# Designing a minibinder for an Acidithiobacillus enzyme

The target is a 4'-phosphopantetheinyl transferase domain-containing protein from Acidithiobacillus.

Target sequence: MPTLRPLQPMMLIGYDMQSLKEFKRKTALTRSLSVFTRQELNFCECRASAASSLAGIFCAKEAFIKAISSMHSTPAFMFTDIDVQHEPNGRPYLAIRSAISVFMSDQCLAADLSITHTADIAGAIVIVANKVMSNG

Starting binder sequence: PSEPLSKEEVERLLALYKRMLKASTDERERIHLRMKIKAIRQGVVNNLTIGIKFIDAMLAMFGDDYDPDDPNLQELKAIFKDFKEREAR

Folding the sequences together gives this model.
């Protein structure tokens, strides 16, 4: 019997911005292991501006949540299921875990991340879209 | 391994988040409240550890932005305290 359901084409966009001054004021947030993974906190401790780097990571998590939250079938997930990691060249990317990772794989979804900073704000954009079939 | 939340505890938290959502005009807050309500309905918030982390994250994000006399904030803190006291037993 057919159990196949056509993949829904989709592009979901989320963005977030955060005042660095306001972010630094939230001292419970800047140390939270309910929001940040230990890897994220450790990474930012090694940076020249730890609070600015954490604000960018926070914006990335918020942008992903905004992008995916419009899907009715999305499983619930924690902040720490979204792990912002960095390539050796410093480029950030999302490592998604737990049930939300399985869900994204089942839906053939991938997430792309960009983080920027000015002196006063951190910002992030996340695009969640169907994986591009680039098989030649 | 964490103890399960009782049906009464889950219902108390769900009712609170629904009241907060009804009252909220802040888009970020509303998104997070909807995600937490979904988590409860999906059975994900089923033990003390997960419940404590869900409340703690919300308090960390929005505690400074709430009126300290807001009755919903006070109830959220009361639930948080109750969960933590039970976990410590």
């Amino acid at each position: 019997m057919p159990t196949l359901r056509p993949l829904q084409p989709m592009m979901l966009i989320g963005y977030d911005m955060q005042s660095l001054k306001e972010f630094k004021r939230k001292t419970a947030l800047t140390r939270s292991l309910s929001v940040f993974t230990r890897q994220e906190l450790n990474f930012c401790e090694c940076r020249a501006s730890a609070a600015s780097s954490l604000a960018g990571i926070f914006c990335a998590k918020e942008a992903f949540i905004k992008a995916i939250s419009s899907m009715h079938s999305t499983p619930a997930f924690m902040f720490t299921d979204i792990d912002v990691q960095h390539e050796p060249n410093g480029r950030p990317y999302l490592a998604i875990r737990s049930a939300i990772s399985v869900f994204m794989s089942d839906q053939c979804l991938a997430a792309d991340l960009s983080i920027t900073h000015t002196a006063d704000i951190a910002g992030a954009i996340v695009i969640v879209a169907n994986k591009v079939m680039s098989n030649g | 391994p964490s103890e399960p939340l009782s049906k009464e505890e889950v219902e108390r938290l769900l009712a609170l988040y629904k009241r907060m959502l009804k009252a909220s005009t802040d888009e970020r807050e509303r998104i997070h409240l909807r995600m937490k309500i979904k988590a409860i309905r999906q059975g994900v918030v089923n033990n003390l550890t997960i419940g404590i982390k869900f409340i703690d994250a919300m308090l960390a994000m929005f505690g400074d932005d709430y009126d300290p006399d807001d009755p919903n904030l006070q109830e959220l803190k009361a639930i948080f305290k109750d969960f933590k006291e039970r976990e410590a037993r």

All structures and changes in binding here are predicted, not measured.

## 1. H32L + K53M

Does H32L + K53M leave the starting binder's affinity unchanged? No, predicted binding falls sharply. The binder's H32, on helix 2, hydrogen-bonds to target E62 and rests against I65 and F79, while its K53, on helix 3, lies against target M78. Leucine cannot make that hydrogen bond, which may matter, but the mutant has no reliable pose to inspect. The starting design remains the parent sequence, the best so far.

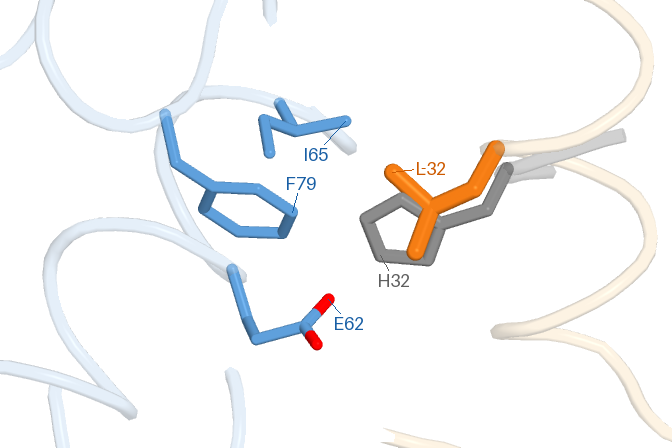
H32L beside target E62, I65 and F79, with the old side chain gray, the new one orange and target residues blue. Dashes in these pictures mark polar contacts in a single prediction; the text counts only contacts that most of the models share.

## 2. K36M + A60V

How does K36M + A60V compare with the parent sequence? It is predicted to bind far more tightly. On helix 3, alanine 60 touches target A28, whereas valine also reaches L29, plausibly filling out a small hydrophobic contact. Binder position 36 makes no lasting contact either way, though its contribution cannot be separated. Both substitutions are carried forward.

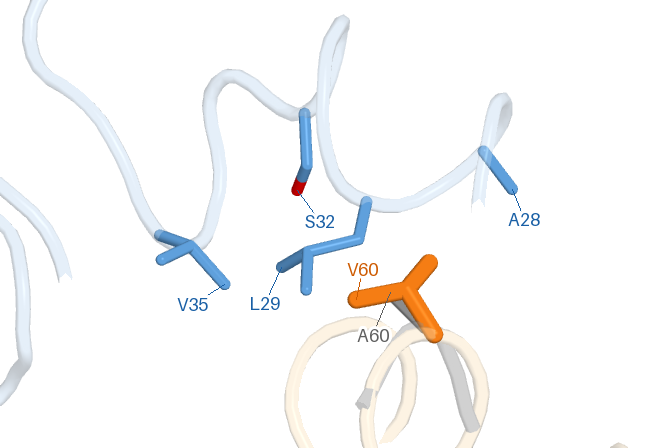
A60V with target A28, L29, S32 and V35.

## 3. R28K + K38H

What is the likely effect of R28K + K38H? No real change in predicted binding. On helix 2, R28 forms salt bridges with target D16 and E62; lysine keeps the one to D16. Histidine at 38, like lysine, hydrogen-bonds to the backbone of target T74. Preserving charge and hydrogen bonding seems sufficient here, and the parent sequence stays.

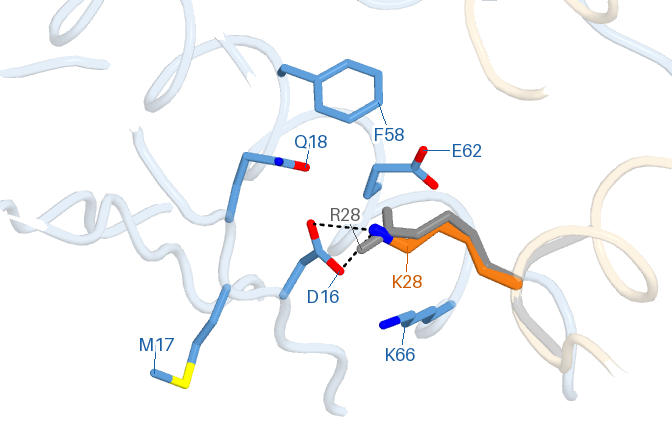
R28K with target D16, Q18, E62 and K66.

## 4. H32F + N72D

Does H32F + N72D help or hurt? It hurts predicted binding badly, and no dependable pose emerges. Phenylalanine offers a ring but cannot replace histidine's hydrogen bond to target E62. The binder's N72, on helix 4, has no steady contact to lose, so suspicion falls on position 32, without proof.

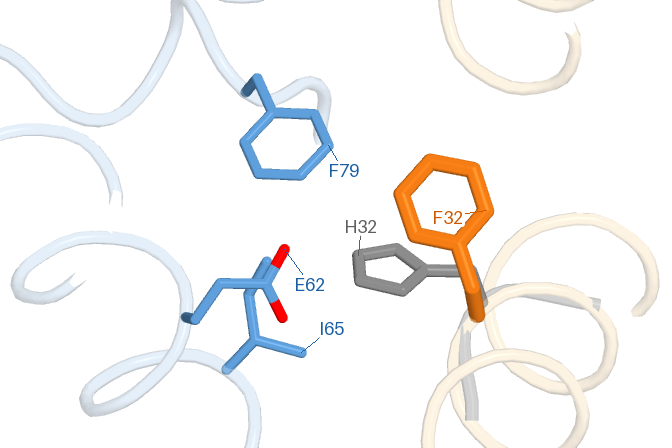
H32F, laid onto the earlier design's pose, with target E62, I65 and F79.

## 5. R28A + K53T

Is R28A + K53T a better binder than the parent sequence? No, it is predicted to be much poorer. Alanine gives up the salt bridges to target D16 and E62, probably a costly loss. Threonine at 53 still touches target S34 and M78 but loses lysine's hydrogen bond to T80. That bond also vanishes in mutant 3 at no apparent cost, which points toward position 28.

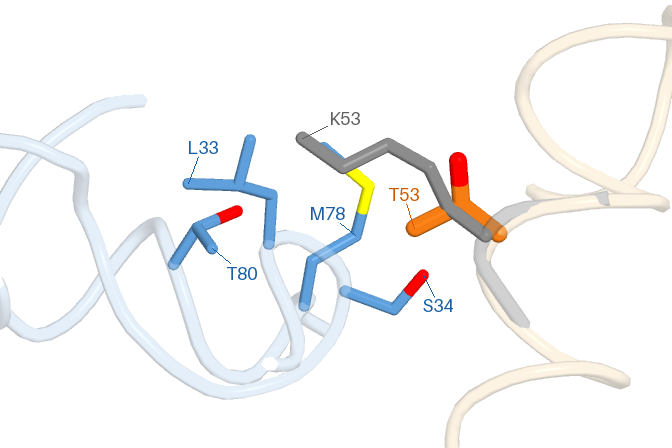
K53T with target S34, M78 and T80.

## 6. K38Q + K53Q + D56E

True or false: with K38Q + K53Q + D56E, binding weakens? True, and the predicted drop is large. Q38 keeps the backbone bond to target T74 but leaves A76, and Q53 retains only target M78. On helix 3, D56 hydrogen-bonds to target S32 and S34, while the longer glutamate holds only S34. These small losses may add up, as may the removal of positive charge.

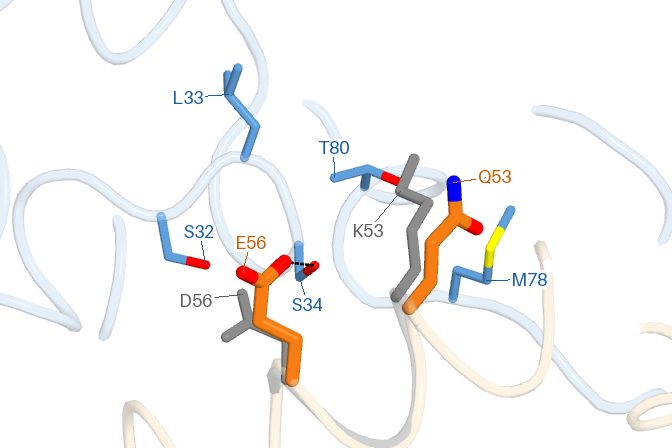
K53Q and D56E with target S32, S34, M78 and T80.

## 7. R28P + D65N

Does R28P + D65N leave binding unchanged? No, predicted binding goes down steeply. Proline abandons target D16 and E62 and may also distort helix 2. On helix 3, D65 only grazes target K26, and asparagine loses even that. The binder's M61 also loses its backbone hydrogen bond to K26, so both helices appear affected.

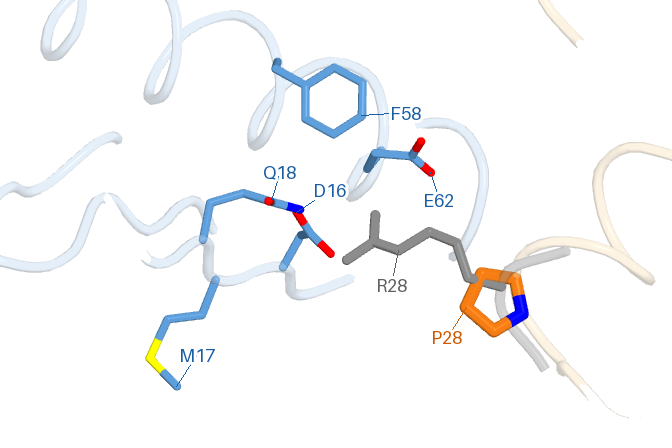
R28P with target D16, Q18, F58 and E62.

## 8. M35F + F54I + D65E

How does M35F + F54I + D65E bind compared with the parent sequence? Far more weakly, by prediction, with no trustworthy pose. In the parent, M35 on helix 2 lies against target A76 and F77, F54 on helix 3 against target M78, and D65 near target K26. Reshaping the hydrophobic side chains may spoil the fit, but no single substitution can be blamed.

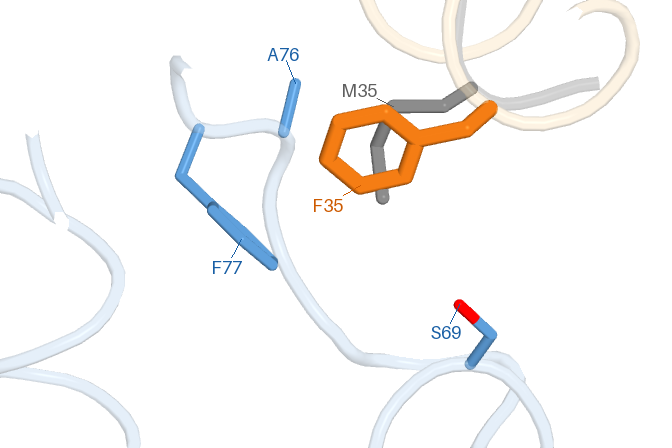
M35F with target S69, A76 and F77.

## 9. H32F + K38R

What should we expect from H32F + K38R? A large predicted loss, again without a credible pose. Arginine could in principle preserve K38's hydrogen bond to the target's T74 backbone. Every mutant lacking H32 has now fared badly, whatever accompanies the change, suggesting that target E62 needs a polar partner here.

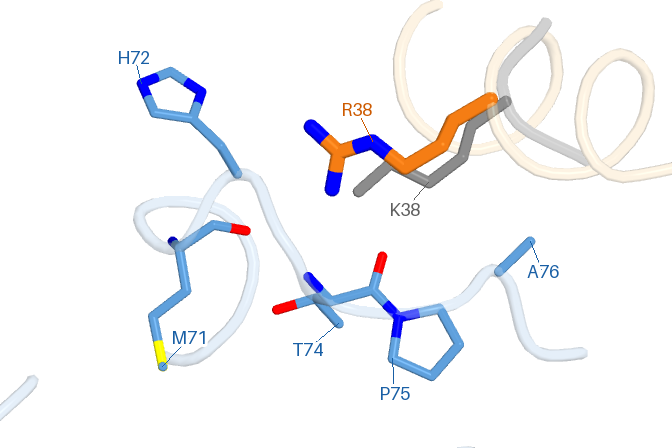
K38R, laid onto the earlier design's pose, with target H72, T74 and A76.

## 10. I31M + D56N

Does I31M + D56N help or hurt? Neither, according to the prediction, so the parent sequence stays. On helix 2, I31 just brushes target I65, K66 and S69; methionine settles against I65 and K66 without evident benefit. N56 keeps aspartate's hydrogen bonds to target S32 and S34, suggesting that the charge there is dispensable.

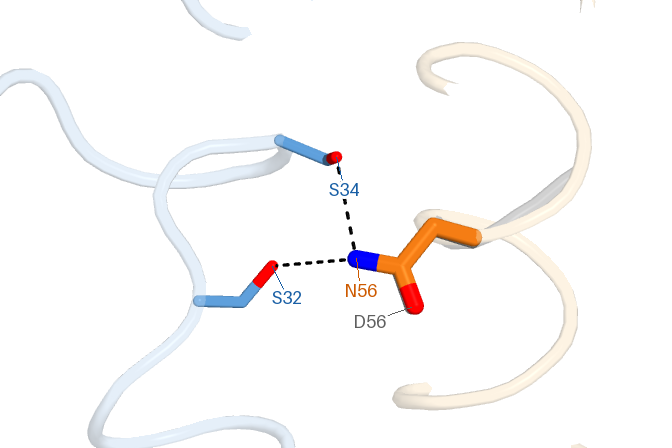
D56N with target S32 and S34.

## 11. I31R + G51A

Would I31R + G51A make a better binder? Yes, it is predicted to bind better. Arginine rests against target I65 and K66 and adds a salt bridge to E62, which may outweigh its closeness to the positive K66. Binder position 51 has no stable target contact, but alanine could steady helix 3 relative to glycine. This mutant becomes the parent sequence.

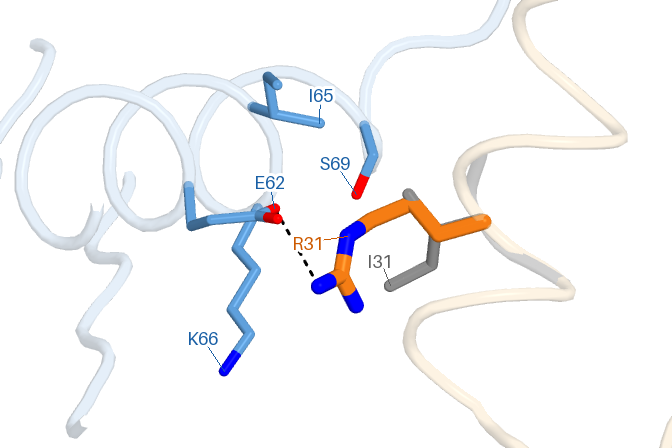
I31R with target E62, I65, K66 and S69.

## 12. D56H + V60L

True or false: D56H + V60L binds less well than the parent sequence? True, predicted binding declines. H56 still hydrogen-bonds to target S34, and L60 still touches target A28 and L29. However, the binder's K53 loses contact with S34 and T80, and its D65 loses a salt bridge to K26. The bulkier side chains may nudge helix 3 out of place.

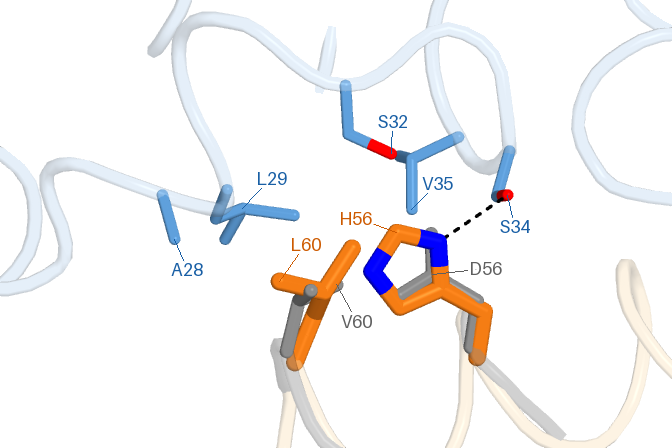
V60L and D56H with target A28, L29, S32 and S34.

## 13. V44F + V60A

Is binding unchanged by V44F + V60A? No, it is predicted to fall a long way. In a binder loop, V44 scarcely reaches target A76, whereas phenylalanine covers A76, F77 and M78. A60 still touches target A28 and L29, though with less bulk, and the binder's K38 and Q42 lose hydrogen bonds to target T74. Undoing part of mutant 2 may be the cost, but the contacts do not settle it.

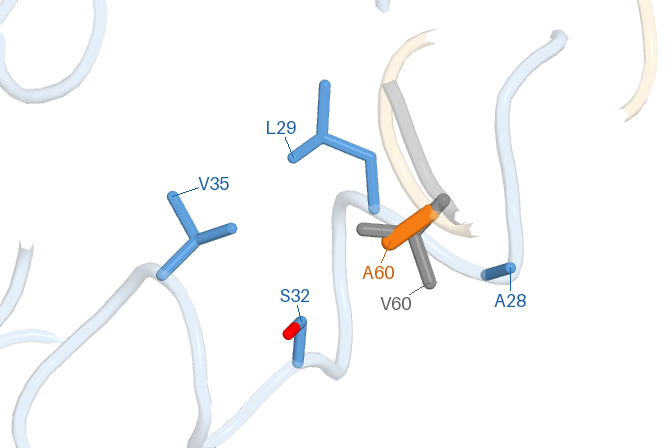
V60A with target A28, L29, S32 and V35.

## 14. R28E + R31H

How does R28E + R31H measure up to the parent sequence? It is expected to bind more weakly. Glutamate at 28 gains a salt bridge to target K66 but puts negative charge beside D16 and E62. Histidine at 31 touches target I65 and loses the bridge to E62. This acidic patch appears to prefer positive partners.

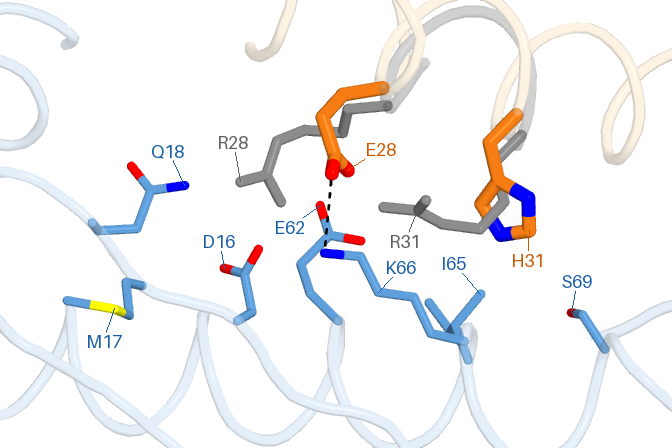
R28E and R31H with target D16, E62, I65 and K66.

## 15. M35V + D56Q

What is the likely effect of M35V + D56Q? A heavy predicted loss, leaving no convincing pose. Short, branched valine may not span target I65 and F77 as methionine does, and it suits a helix less well. Glutamine lengthens the side chain facing target S34, as glutamate does in mutant 6. Either could be responsible.

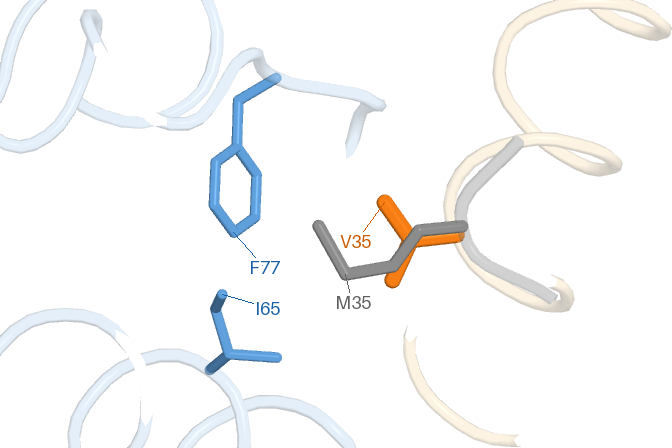
M35V, laid onto the earlier design's pose, with target I65 and F77.

## 16. Y17A + M35R + V44F

Does Y17A + M35R + V44F help or hurt? It helps predicted binding. R35 keeps methionine's contact with target I65 and hydrogen-bonds to the F77 backbone, so a long, flexible side chain seems to suit this spot. F44 again covers target A76, F77 and M78, this time with V60 present. Position 17, on helix 1, has no steady target contact. The credit cannot be divided, and all three enter the parent sequence.

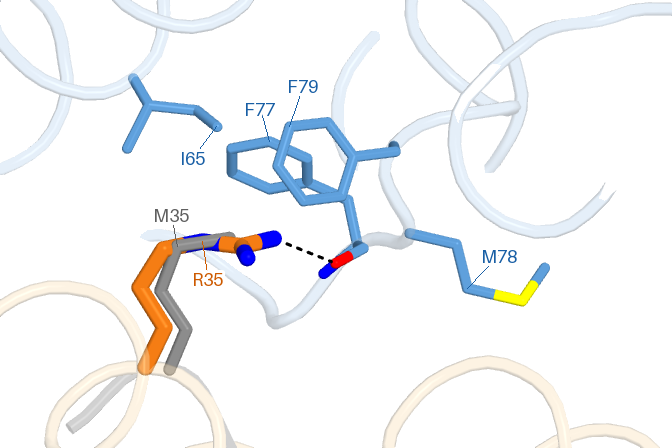
M35R with target I65, F77, M78 and F79.

## 17. K38R + Q42T + K53R

Is K38R + Q42T + K53R the better binder? No, the prediction puts it level with the parent sequence, which stays. R38 hydrogen-bonds to the target backbone at H72 as well as T74, while T42, on helix 2, loses glutamine's bond to the target's A76 backbone. These effects may cancel. R53 lies against target S34 and M78 just as lysine does.

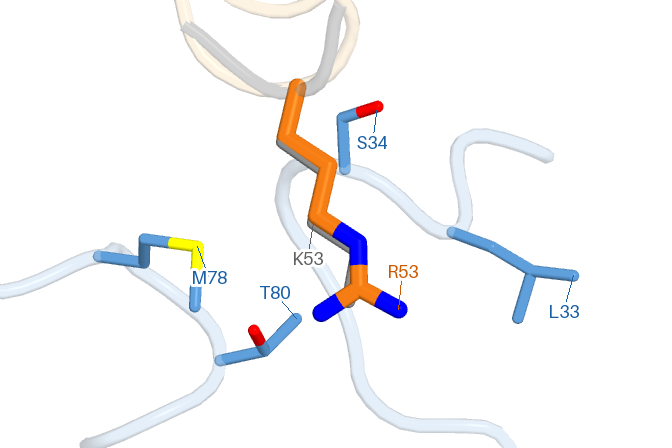
K53R with target S34, M78 and T80.

## 18. K53R + V60I

True or false: K53R + V60I weakens binding? True, the predicted affinity is lower. R53 keeps lysine's contacts, while I60 stays on target A28 and L29 but leaves S32. The binder's D56 loses its bond to target S32, and its D65 the bridge to K26. Since K53R is tolerated in mutant 17, isoleucine is the likelier cause, perhaps too large, like leucine.

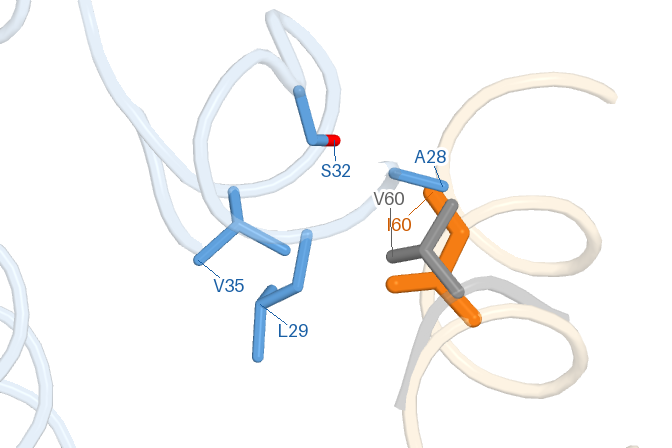
V60I with target A28, L29, S32 and V35.

## What the predictions favor

The best design is mutant 16, which carries Y17A + I31R + M35R + K36M + V44F + G51A + A60V and is predicted to bind far better than the start.

Final binder sequence: PSEPLSKEEVERLLALAKRMLKASTDERERRHLRRMIKAIRQGFVNNLTIAIKFIDAMLVMFGDDYDPDDPNLQELKAIFKDFKEREAR

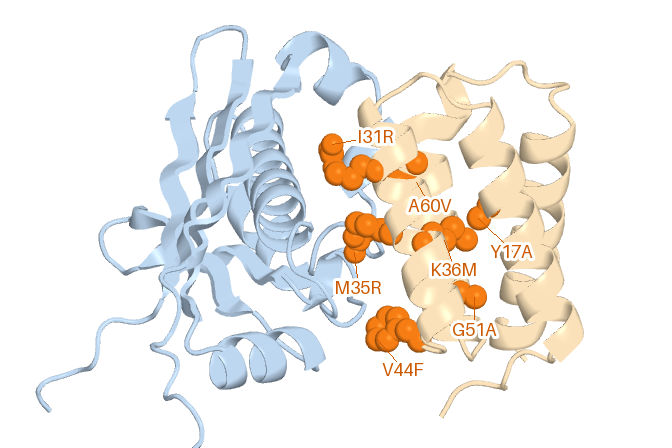
The final complex, with the target pale blue, the binder pale orange and side chains that differ from the start as orange spheres.

On helix 2, the predictions favor positive residues at 28 and 31 facing the target's acidic D16 and E62, with histidine at 32 bonding to E62. Positions 35, 38 and 42 offer long hydrogen-bond donors to the target backbone from T74 to F77, and the loop's F44 covers A76 through M78.

On helix 3, they favor lysine or arginine at 53 against target S34 and M78, a short polar residue at 56 for S32 and S34, and valine at 60 against A28 and L29. The binder's F54 and M61 supply hydrophobic contact with target M78 and F79 respectively, and D65 pairs with K26.

Because substitutions always come in groups, the cautions are inferences: avoid losing the positive charge at 28, placing a hydrophobic residue at 32, using valine or phenylalanine at 35, enlarging 56, or going larger or smaller than valine at 60.